# Substitutions in a minibinder against an RNA 2',3'-cyclic phosphodiesterase

The starting design was a 65-residue minibinder modelled against an RNA 2',3'-cyclic phosphodiesterase from Alphaproteobacteria.

Target: MIRLFAGIELPDHIKDQLYALRGGVPNAVWTERDNLHITLRFIGNIDEHEAEYLHDGFSQIQAPAFDLEMAQVGFFANGTQMRHLWAGVSNFRALDFLHDKLESVVSRHGLPPDKHKRFHAHCTLAKLKGTTAQDVQEFIEYHNLFRSDTFSVDHFTLFSSHPRTDGDGSYYRVEAQYPLFGYYG

Starting design: MKLVKVTLFAEDENGIKASEVAVITRSEISKFLEKVMKEFVELVKKKSGSKDKPQIKFIMKLEEV

The predicted pose of the binder on its target:
Amino acid sequence: MIRLFAGIELPDHIKDQLYALRGGVPNAVWTERDNLHITLRFIGNIDEHEAEYLHDGFSQIQAPAFDLEMAQVGFFANGTQMRHLWAGVSNFRALDFLHDKLESVVSRHGLPPDKHKRFHAHCTLAKLKGTTAQDVQEFIEYHNLFRSDTFSVDHFTLFSSHPRTDGDGSYYRVEAQYPLFGYYG
Amino acid sequence: MKLVKVTLFAEDENGIKASEVAVITRSEISKFLEKVMKEFVELVKKKSGSKDKPQIKFIMKLEEV
Repeated sequence: MIRLFAGIELPDHIKDQLYALRGGVPNAVWTERDNLHITLRFIGNIDEHEAEYLHDGFSQIQAPAFDLEMAQVGFFANGTQMRHLWAGVSNFRALDFLHDKLESVVSRHGLPPDKHKRFHAHCTLAKLKGTTAQDVQEFIEYHNLFRSDTFSVDHFTLFSSHPRTDGDGSYYRVEAQYPLFGYYG
Repeated sequence: MKLVKVTLFAEDENGIKASEVAVITRSEISKFLEKVMKEFVELVKKKSGSKDKPQIKFIMKLEEV
């Protein structure tokens, strides 16, 4: 059994720009720099036979390369409880197209549909524990105009997620990369 | 005393959306945020019929006036 998700790797200079957003929010647990990414589709725990079939399906996806900027900060809440800070993206259409291609492959391989109806492309910046509305307000005010440099997306990646043995959280390993061709335009 | 135009956008996991706008002082923003969050949670529960806590994406935009 291997825990998988598909996502977009971020260039080092983009991870630096996102990582620079950390701080100023009490009780936030900030995403480690090397873990910063955009999730396209969570897959979950599957056996290696299913993983090989999924890999074959992903390798056949044809979708264009495109440019992205990370832009805007926001948060997710569960009910009224603020749970995550995130950075958004400026170009949803190319990511939405790619997400839909991935969803089609995952569905054909008998995996359950994504539990969320809507795909919201983002990069998680922090988990929030006991964070107040004031703290979130101040974070958003300070980063109101956040925009990263533009970067090219010319592949998507299958990651495995592994629990850390030395503390909290997970580390991610690249299992495969799938090229994108042409321009979204 | 400066006023800020605050726009809150909310969307739940099923695509229910709302936005709220206020022109308020900076010190009033956190109360506005809490109020909108509570109201939107109630809207989502009413529309969905679910007792589960909905997962909601929030965006807050700030503009000086």

The binder's third strand paired with the target's strand at Phe75 to Ala77. Its helix lay across the target's Phe75 and reached the target helix spanning Ala133 to Glu141, while binder residues Glu11 and Glu13 met the target loop spanning His116 to His120. All structures and outcomes here came from a structural model and remain plausible but untested predictions.

Each mutant was built on and compared with the working design, the best sequence up to that point.

## The helix and the flanking loops

E11S+I29L changed the binder's Glu11, which formed a salt bridge with the target's Arg118 and rested on His120, and Ile29, which lay against the target's Gln137. Predicted affinity was far lower. Leu29 kept its contact, but Ser11 made no lasting one, and the binder's helix lost hydrogen bonds to the target's Gln134 and Gln137. The missing salt bridge was a plausible cause, though the helix may have contributed.

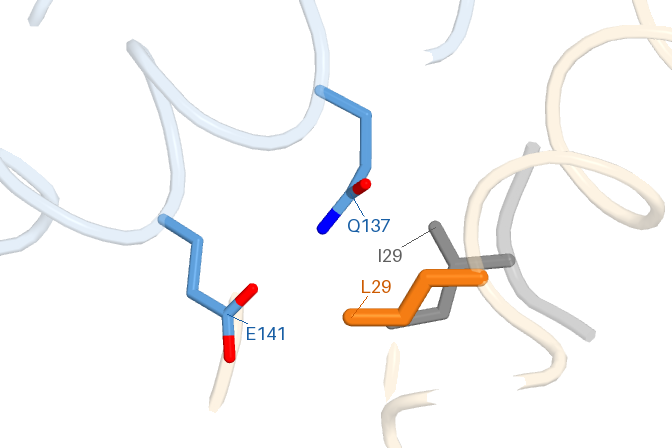
I29L beside the target's Gln137 and Glu141, with the old side chain gray, the new one orange and target residues blue. Dashes in these pictures mark polar contacts in a single prediction; only those that persist from model to model count as bonds in the text.

P54S+Q55A replaced Pro54, whose backbone hydrogen-bonded to the target's Gly79, and Gln55, which grazed the target's Ala77 and His116. The mutant ranked worse. Both new residues only skimmed the target, and the Gly79 bond disappeared. Proline's rigidity may have held the loop in position for that bond.

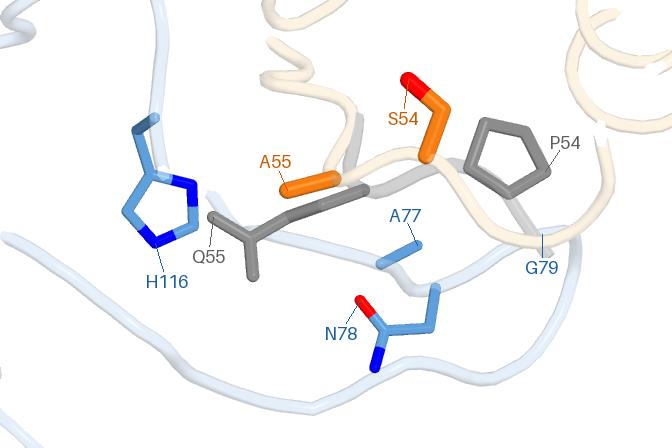
P54S+Q55A near the target's Ala77, Asn78, Gly79 and His116.

R26K altered an arginine that formed a salt bridge with the target's Glu141 and a hydrogen bond from its backbone to Gln137. The ranking was essentially unchanged. Lysine kept only the backbone bond, suggesting that this salt bridge added little.

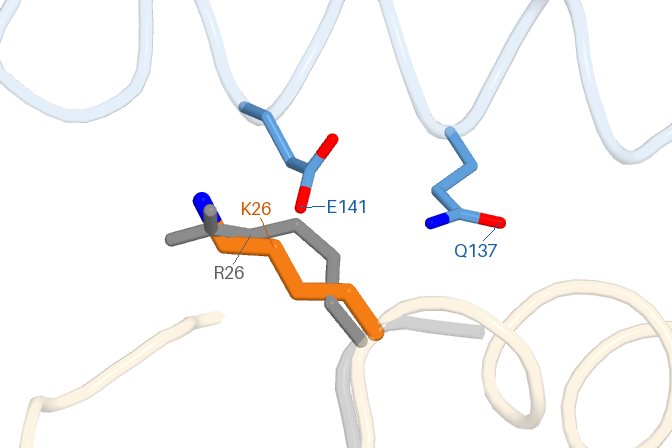
R26K with the target's Gln137 and Glu141.

M37F+K53E+L62I involved three sites: Met37 sat against the target's Phe75, Thr80 and Met82, Lys53 against Asn78, and Leu62 against Glu141 and Asn144. The combination was predicted to impair binding severely. Glu53 added a contact with the target's Gly79, and Ile62 kept leucine's contacts, but Phe37 left Phe75 for Ala77 and Gly79. A rigid ring may have fitted less well than flexible methionine, although this substitution was not tested alone.

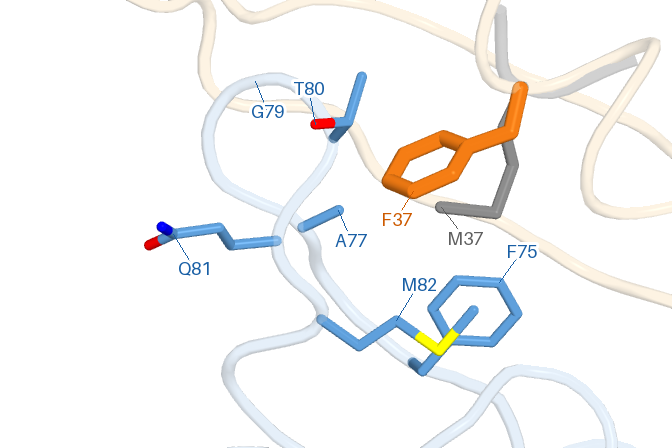
M37F among the target's Phe75, Ala77, Gly79, Thr80, Gln81 and Met82.

E11Y+P54K+K61L replaced the binder's partners for the target's Arg118 and Gly79, along with Lys61, which brushed the target's Gln72. It was far inferior by the score. Tyr11 still reached the target's His120 but formed no salt bridge, Lys54 lost the backbone bond, and Leu61 remained peripheral. Either lost interaction could have mattered.

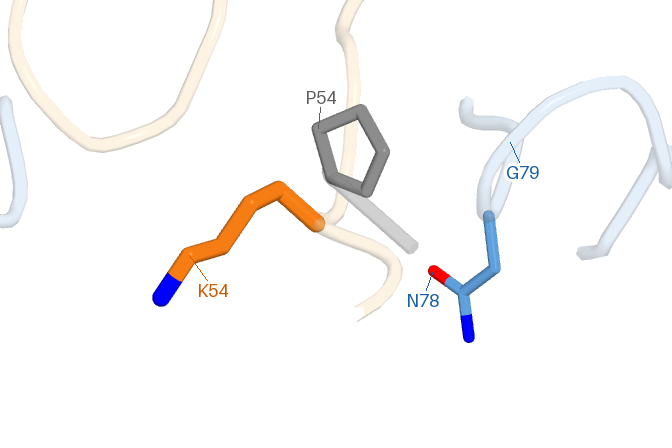
P54K beside the target's Asn78 and Gly79.

D12N+E13L+L33Y changed Asp12, at the fringe of the target's His120; Glu13, hydrogen-bonded to the target's His116 and Lys117; and Leu33, nestled against the target's Phe75 and Ala133. This mutant ranked far worse. The model could not place it reliably on the target, so no contacts were available to explain the result.

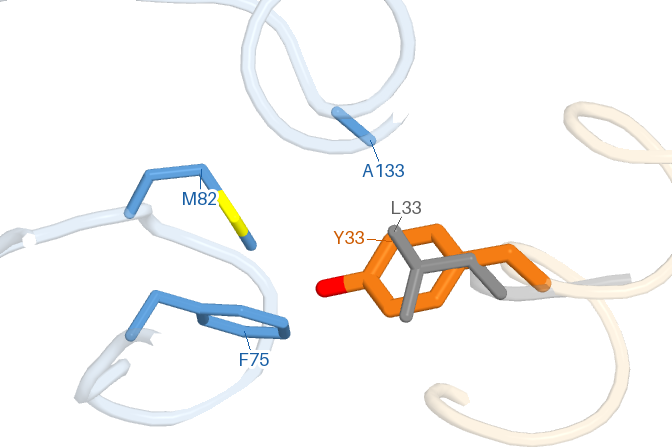
L33Y with the target's Phe75, Met82 and Ala133.

## The paired strand and its surroundings

I56Y+F58N+I59S rewrote much of the third strand. Ile56 and Phe58 made backbone bonds to the target's Ala77 and Phe75, respectively; the Phe58 ring touched both, and Ile59 touched the target's Gln72 and Trp86. Predicted affinity was about the same. Both backbone bonds survived. Asn58 lost Ala77 and Ser59 lost Gln72, but Tyr56 covered Ala77 and hydrogen-bonded to the target's Gly79 backbone, perhaps offsetting those losses.

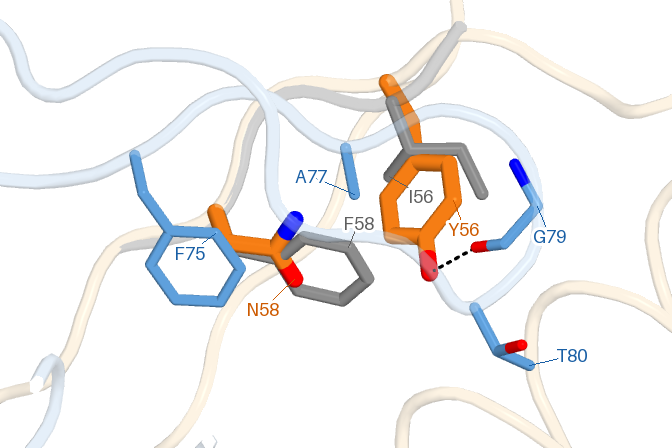
I56Y+F58N along the target's Phe75, Ala77, Gly79 and Thr80.

E13Q removed the charge from a residue hydrogen-bonded to the target's His116 and, backbone to backbone, to Lys117. Predicted affinity was higher, and this mutant became the working design. Gln13 kept the backbone bond and rested against His116 without hydrogen-bonding to it. A neutral amide may have cost less to shield from water, though the contacts alone did not explain the gain.

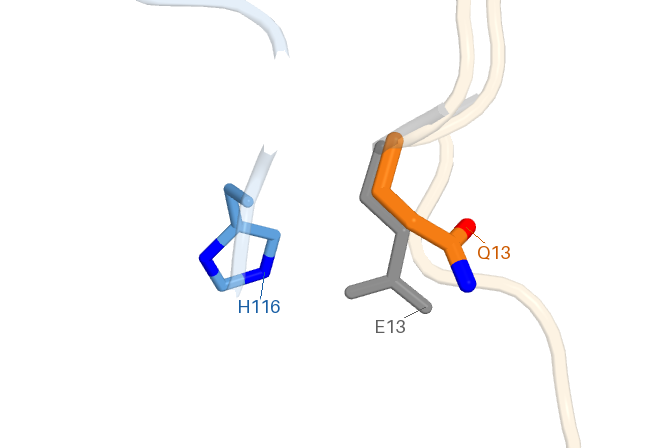
E13Q beside the target's His116.

R26K was then tried on the Gln13 background, where Arg26 still paired with the target's Glu141. The mutant ranked about level with the working design. Again the salt bridge vanished and the backbone bond to the target's Gln137 stayed.

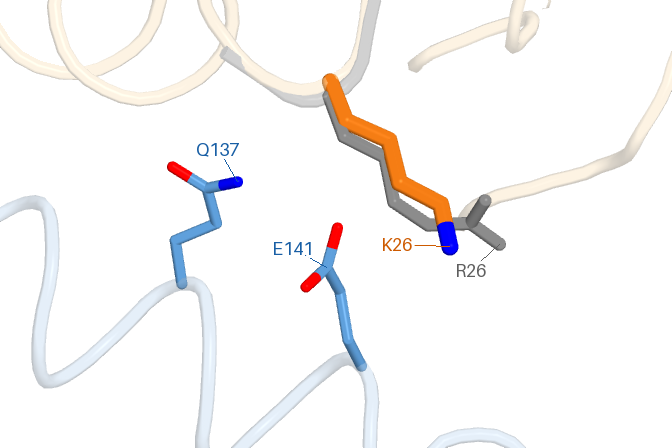
R26K on the Gln13 background, with the target's Gln137 and Glu141.

K38M changed a helix lysine that by then only brushed the target's Thr80. It was equivalent by the score. Methionine made the same faint contact, probably with too little surface to bury.

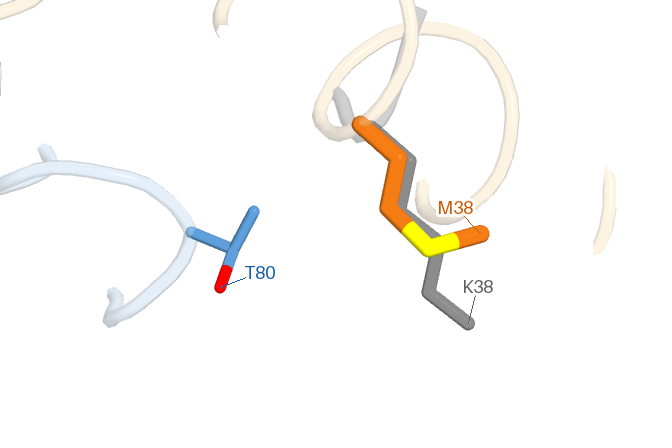
K38M near the target's Thr80.

K57A+F58Y replaced Lys57, which lay against the target's Phe76, Trp86 and His120, and Phe58, on the target's Phe75 and Ala77. The pair was predicted to improve binding and was carried forward. Tyr58 retained phenylalanine's contacts. Ala57 gave up Trp86 but kept the other two, and the binder's Glu11 settled more closely against the target's Arg118. Removing a long, positive side chain from this region may have helped, but the two substitutions were not separated.

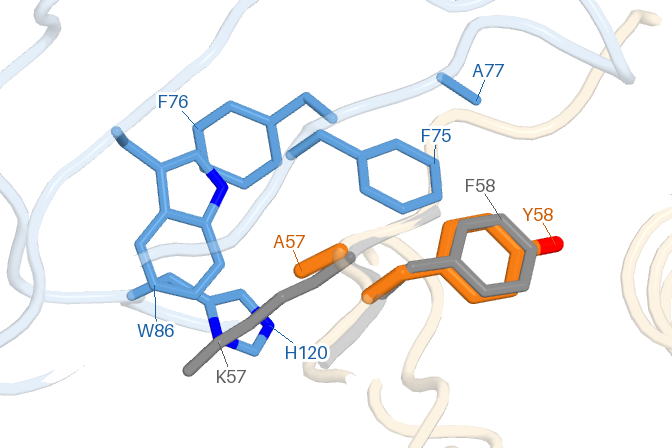
K57A+F58Y with the target's Phe75, Phe76, Ala77, Trp86 and His120.

P54Y+Y58H+I59K changed the binder residues meeting the target's Gly79, its Phe75 and Ala77, and its Trp86, respectively. Predicted affinity was lower. Tyr54 kept the Gly79 bond and added one to the target's Asn78, and Lys59 gained one to Gln72. However, His58 did not reach Ala77, and the binder's helix lost bonds to the target's Gln137 and some contact with Ala133. The new hydrogen bonds apparently did not make up for this.

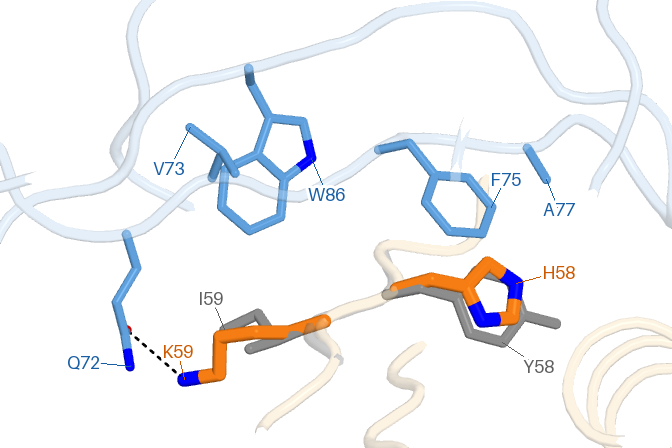
Y58H+I59K with the target's Gln72, Val73, Phe75, Ala77 and Trp86.

## The helix face and the edges of the interface

S27A altered a helix serine that had no persistent contact with the target. The ranking hardly moved. Alanine made none either, consistent with a position outside the interface.

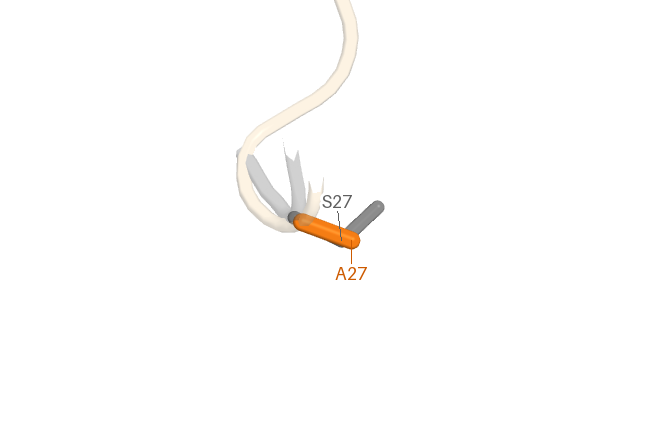
S27A, with no target residue close enough to be drawn.

N14D+R26A replaced Asn14, which grazed the target's Lys117, and Arg26, the partner of the target's Glu141. No appreciable change in binding was predicted. Asp14 only skirted the target's Lys115, Lys117 and Arg118, while Ala26 kept the backbone bond to Gln137. As with R26K, the arginine side chain seemed dispensable.

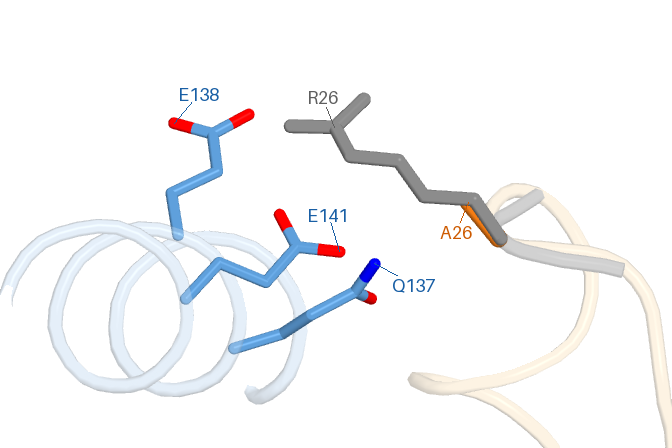
R26A near the target's Gln137, Glu138 and Glu141.

Q55A+Y58M changed Gln55, now resting on the target's His116, and Tyr58, on the target's Phe75 and Ala77. The mutant was inferior by the score. Ala55 made only glancing contacts, Met58 lost Ala77, and the binder's helix again loosened from the target's Gln137 and Ala133. A large ring at position 58 may have helped seat the helix, although Q55A had also appeared in an earlier mutant that ranked worse.

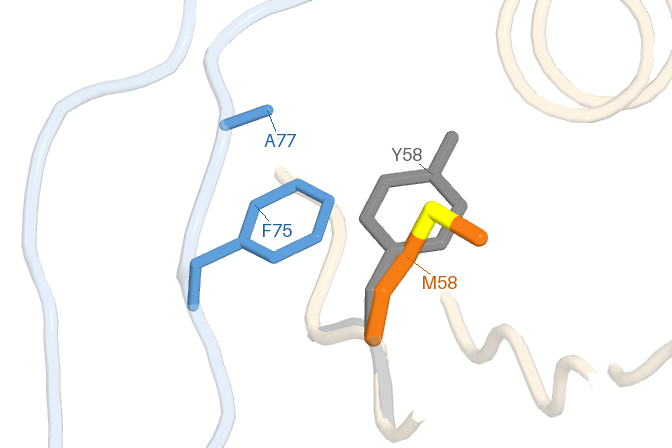
Y58M with the target's Phe75 and Ala77.

N14M+L62V replaced Asn14, at the edge of the target's Lys117, and Leu62, against the target's Glu141 and Asn144. Predicted affinity stayed about level. Met14 made fuller contact with Lys117, while Val62 lost packing with Asn144 but kept its backbone bond to it. These small changes may have cancelled or simply mattered little.

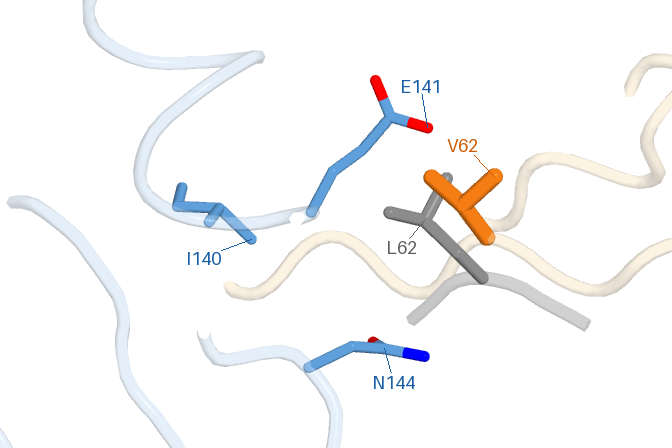
L62V beside the target's Ile140, Glu141 and Asn144.

S30A+L33M+K53D changed Ser30, which touched the target's Ala133 and hydrogen-bonded to Gln134 and Gln137; Leu33, on the target's Phe75 and Ala133; and Lys53, beside the target's Asn78 and Gly79. It ranked better and became the working design. Ala30 lost only the Gln134 hydrogen bond, and Asp53 kept lysine's contacts. Met33 additionally reached the target's Val136 and Gln137. Fuller packing there was a likely contributor, though no mutant isolated it.

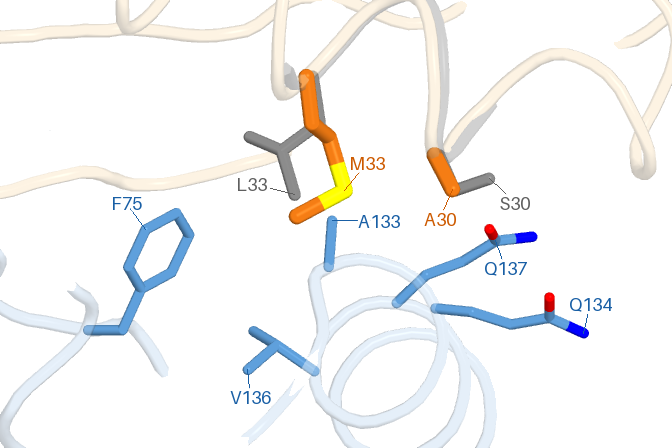
S30A+L33M against the target's Phe75, Ala133, Gln134, Val136 and Gln137.

E11W+N14K+Y58Q replaced Glu11, salt-bridged to the target's Arg118; Asn14, at the margin of the same target loop; and Tyr58, on the target's Phe75 and Ala77. Predicted affinity was much lower. Trp11 touched the target's Trp86 and His120, and Lys14 touched His116, but the salt bridge was gone. Gln58 lost Ala77, and the binder's helix lost its bonds to the target's Gln137. Every mutant lacking Glu11 had ranked far worse, which suggested that its charge mattered, though each carried other substitutions.

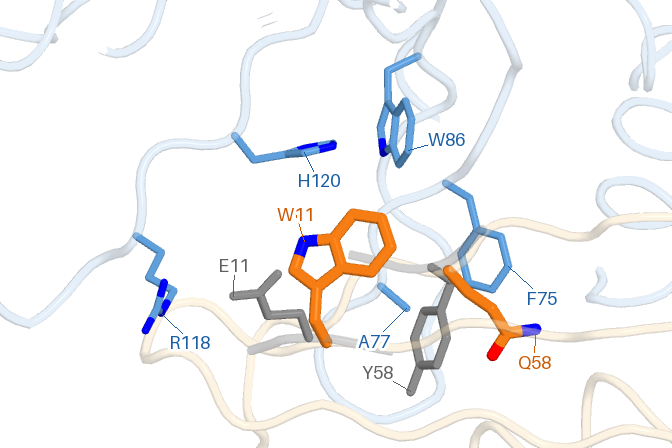
E11W+Y58Q with the target's Phe75, Ala77, Trp86, Arg118 and His120.

## The resulting interface

The best design carried E13Q+S30A+L33M+K53D+K57A+F58Y. It ranked far better than the starting design, and its interface was predicted with confidence.

Final design: MKLVKVTLFAEDQNGIKASEVAVITRSEIAKFMEKVMKEFVELVKKKSGSKDDPQIAYIMKLEEV

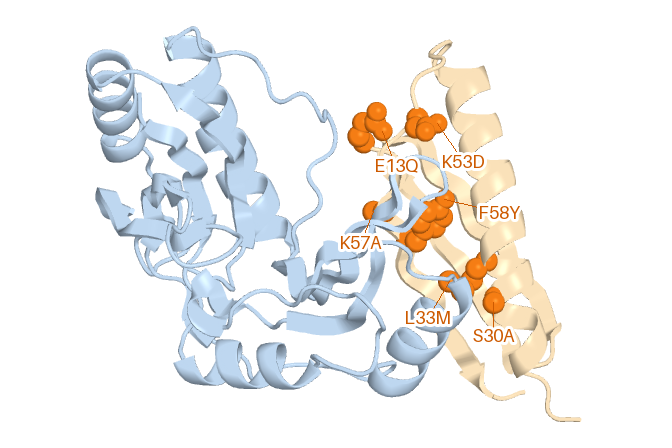
The whole final complex, with the target pale blue, the binder pale orange and side chains that differ from the start as orange spheres.

The predictions favored a binder strand paired with the target's Phe75 and Ala77, with a large aromatic ring at binder position 58 covering both. Alanine at 57 suited this arrangement, and proline at 54 supported the backbone bond to the target's Gly79. On the binder's helix, they favored alanine at 30 and flexible, nonpolar methionines at 33 and 37, spanning the target's Phe75, Met82, Ala133 and Val136. At the target's basic loop, they favored glutamate at 11 facing Arg118 and neutral glutamine at 13 against His116. Binder positions 14, 26, 27 and 38 tolerated change.

The changes to avoid, inferred mostly from combined substitutions, were removing the acid at 11, replacing Pro54, shortening Gln55, putting rings at 33 or 37, and shrinking residue 58 without otherwise covering the target's Ala77.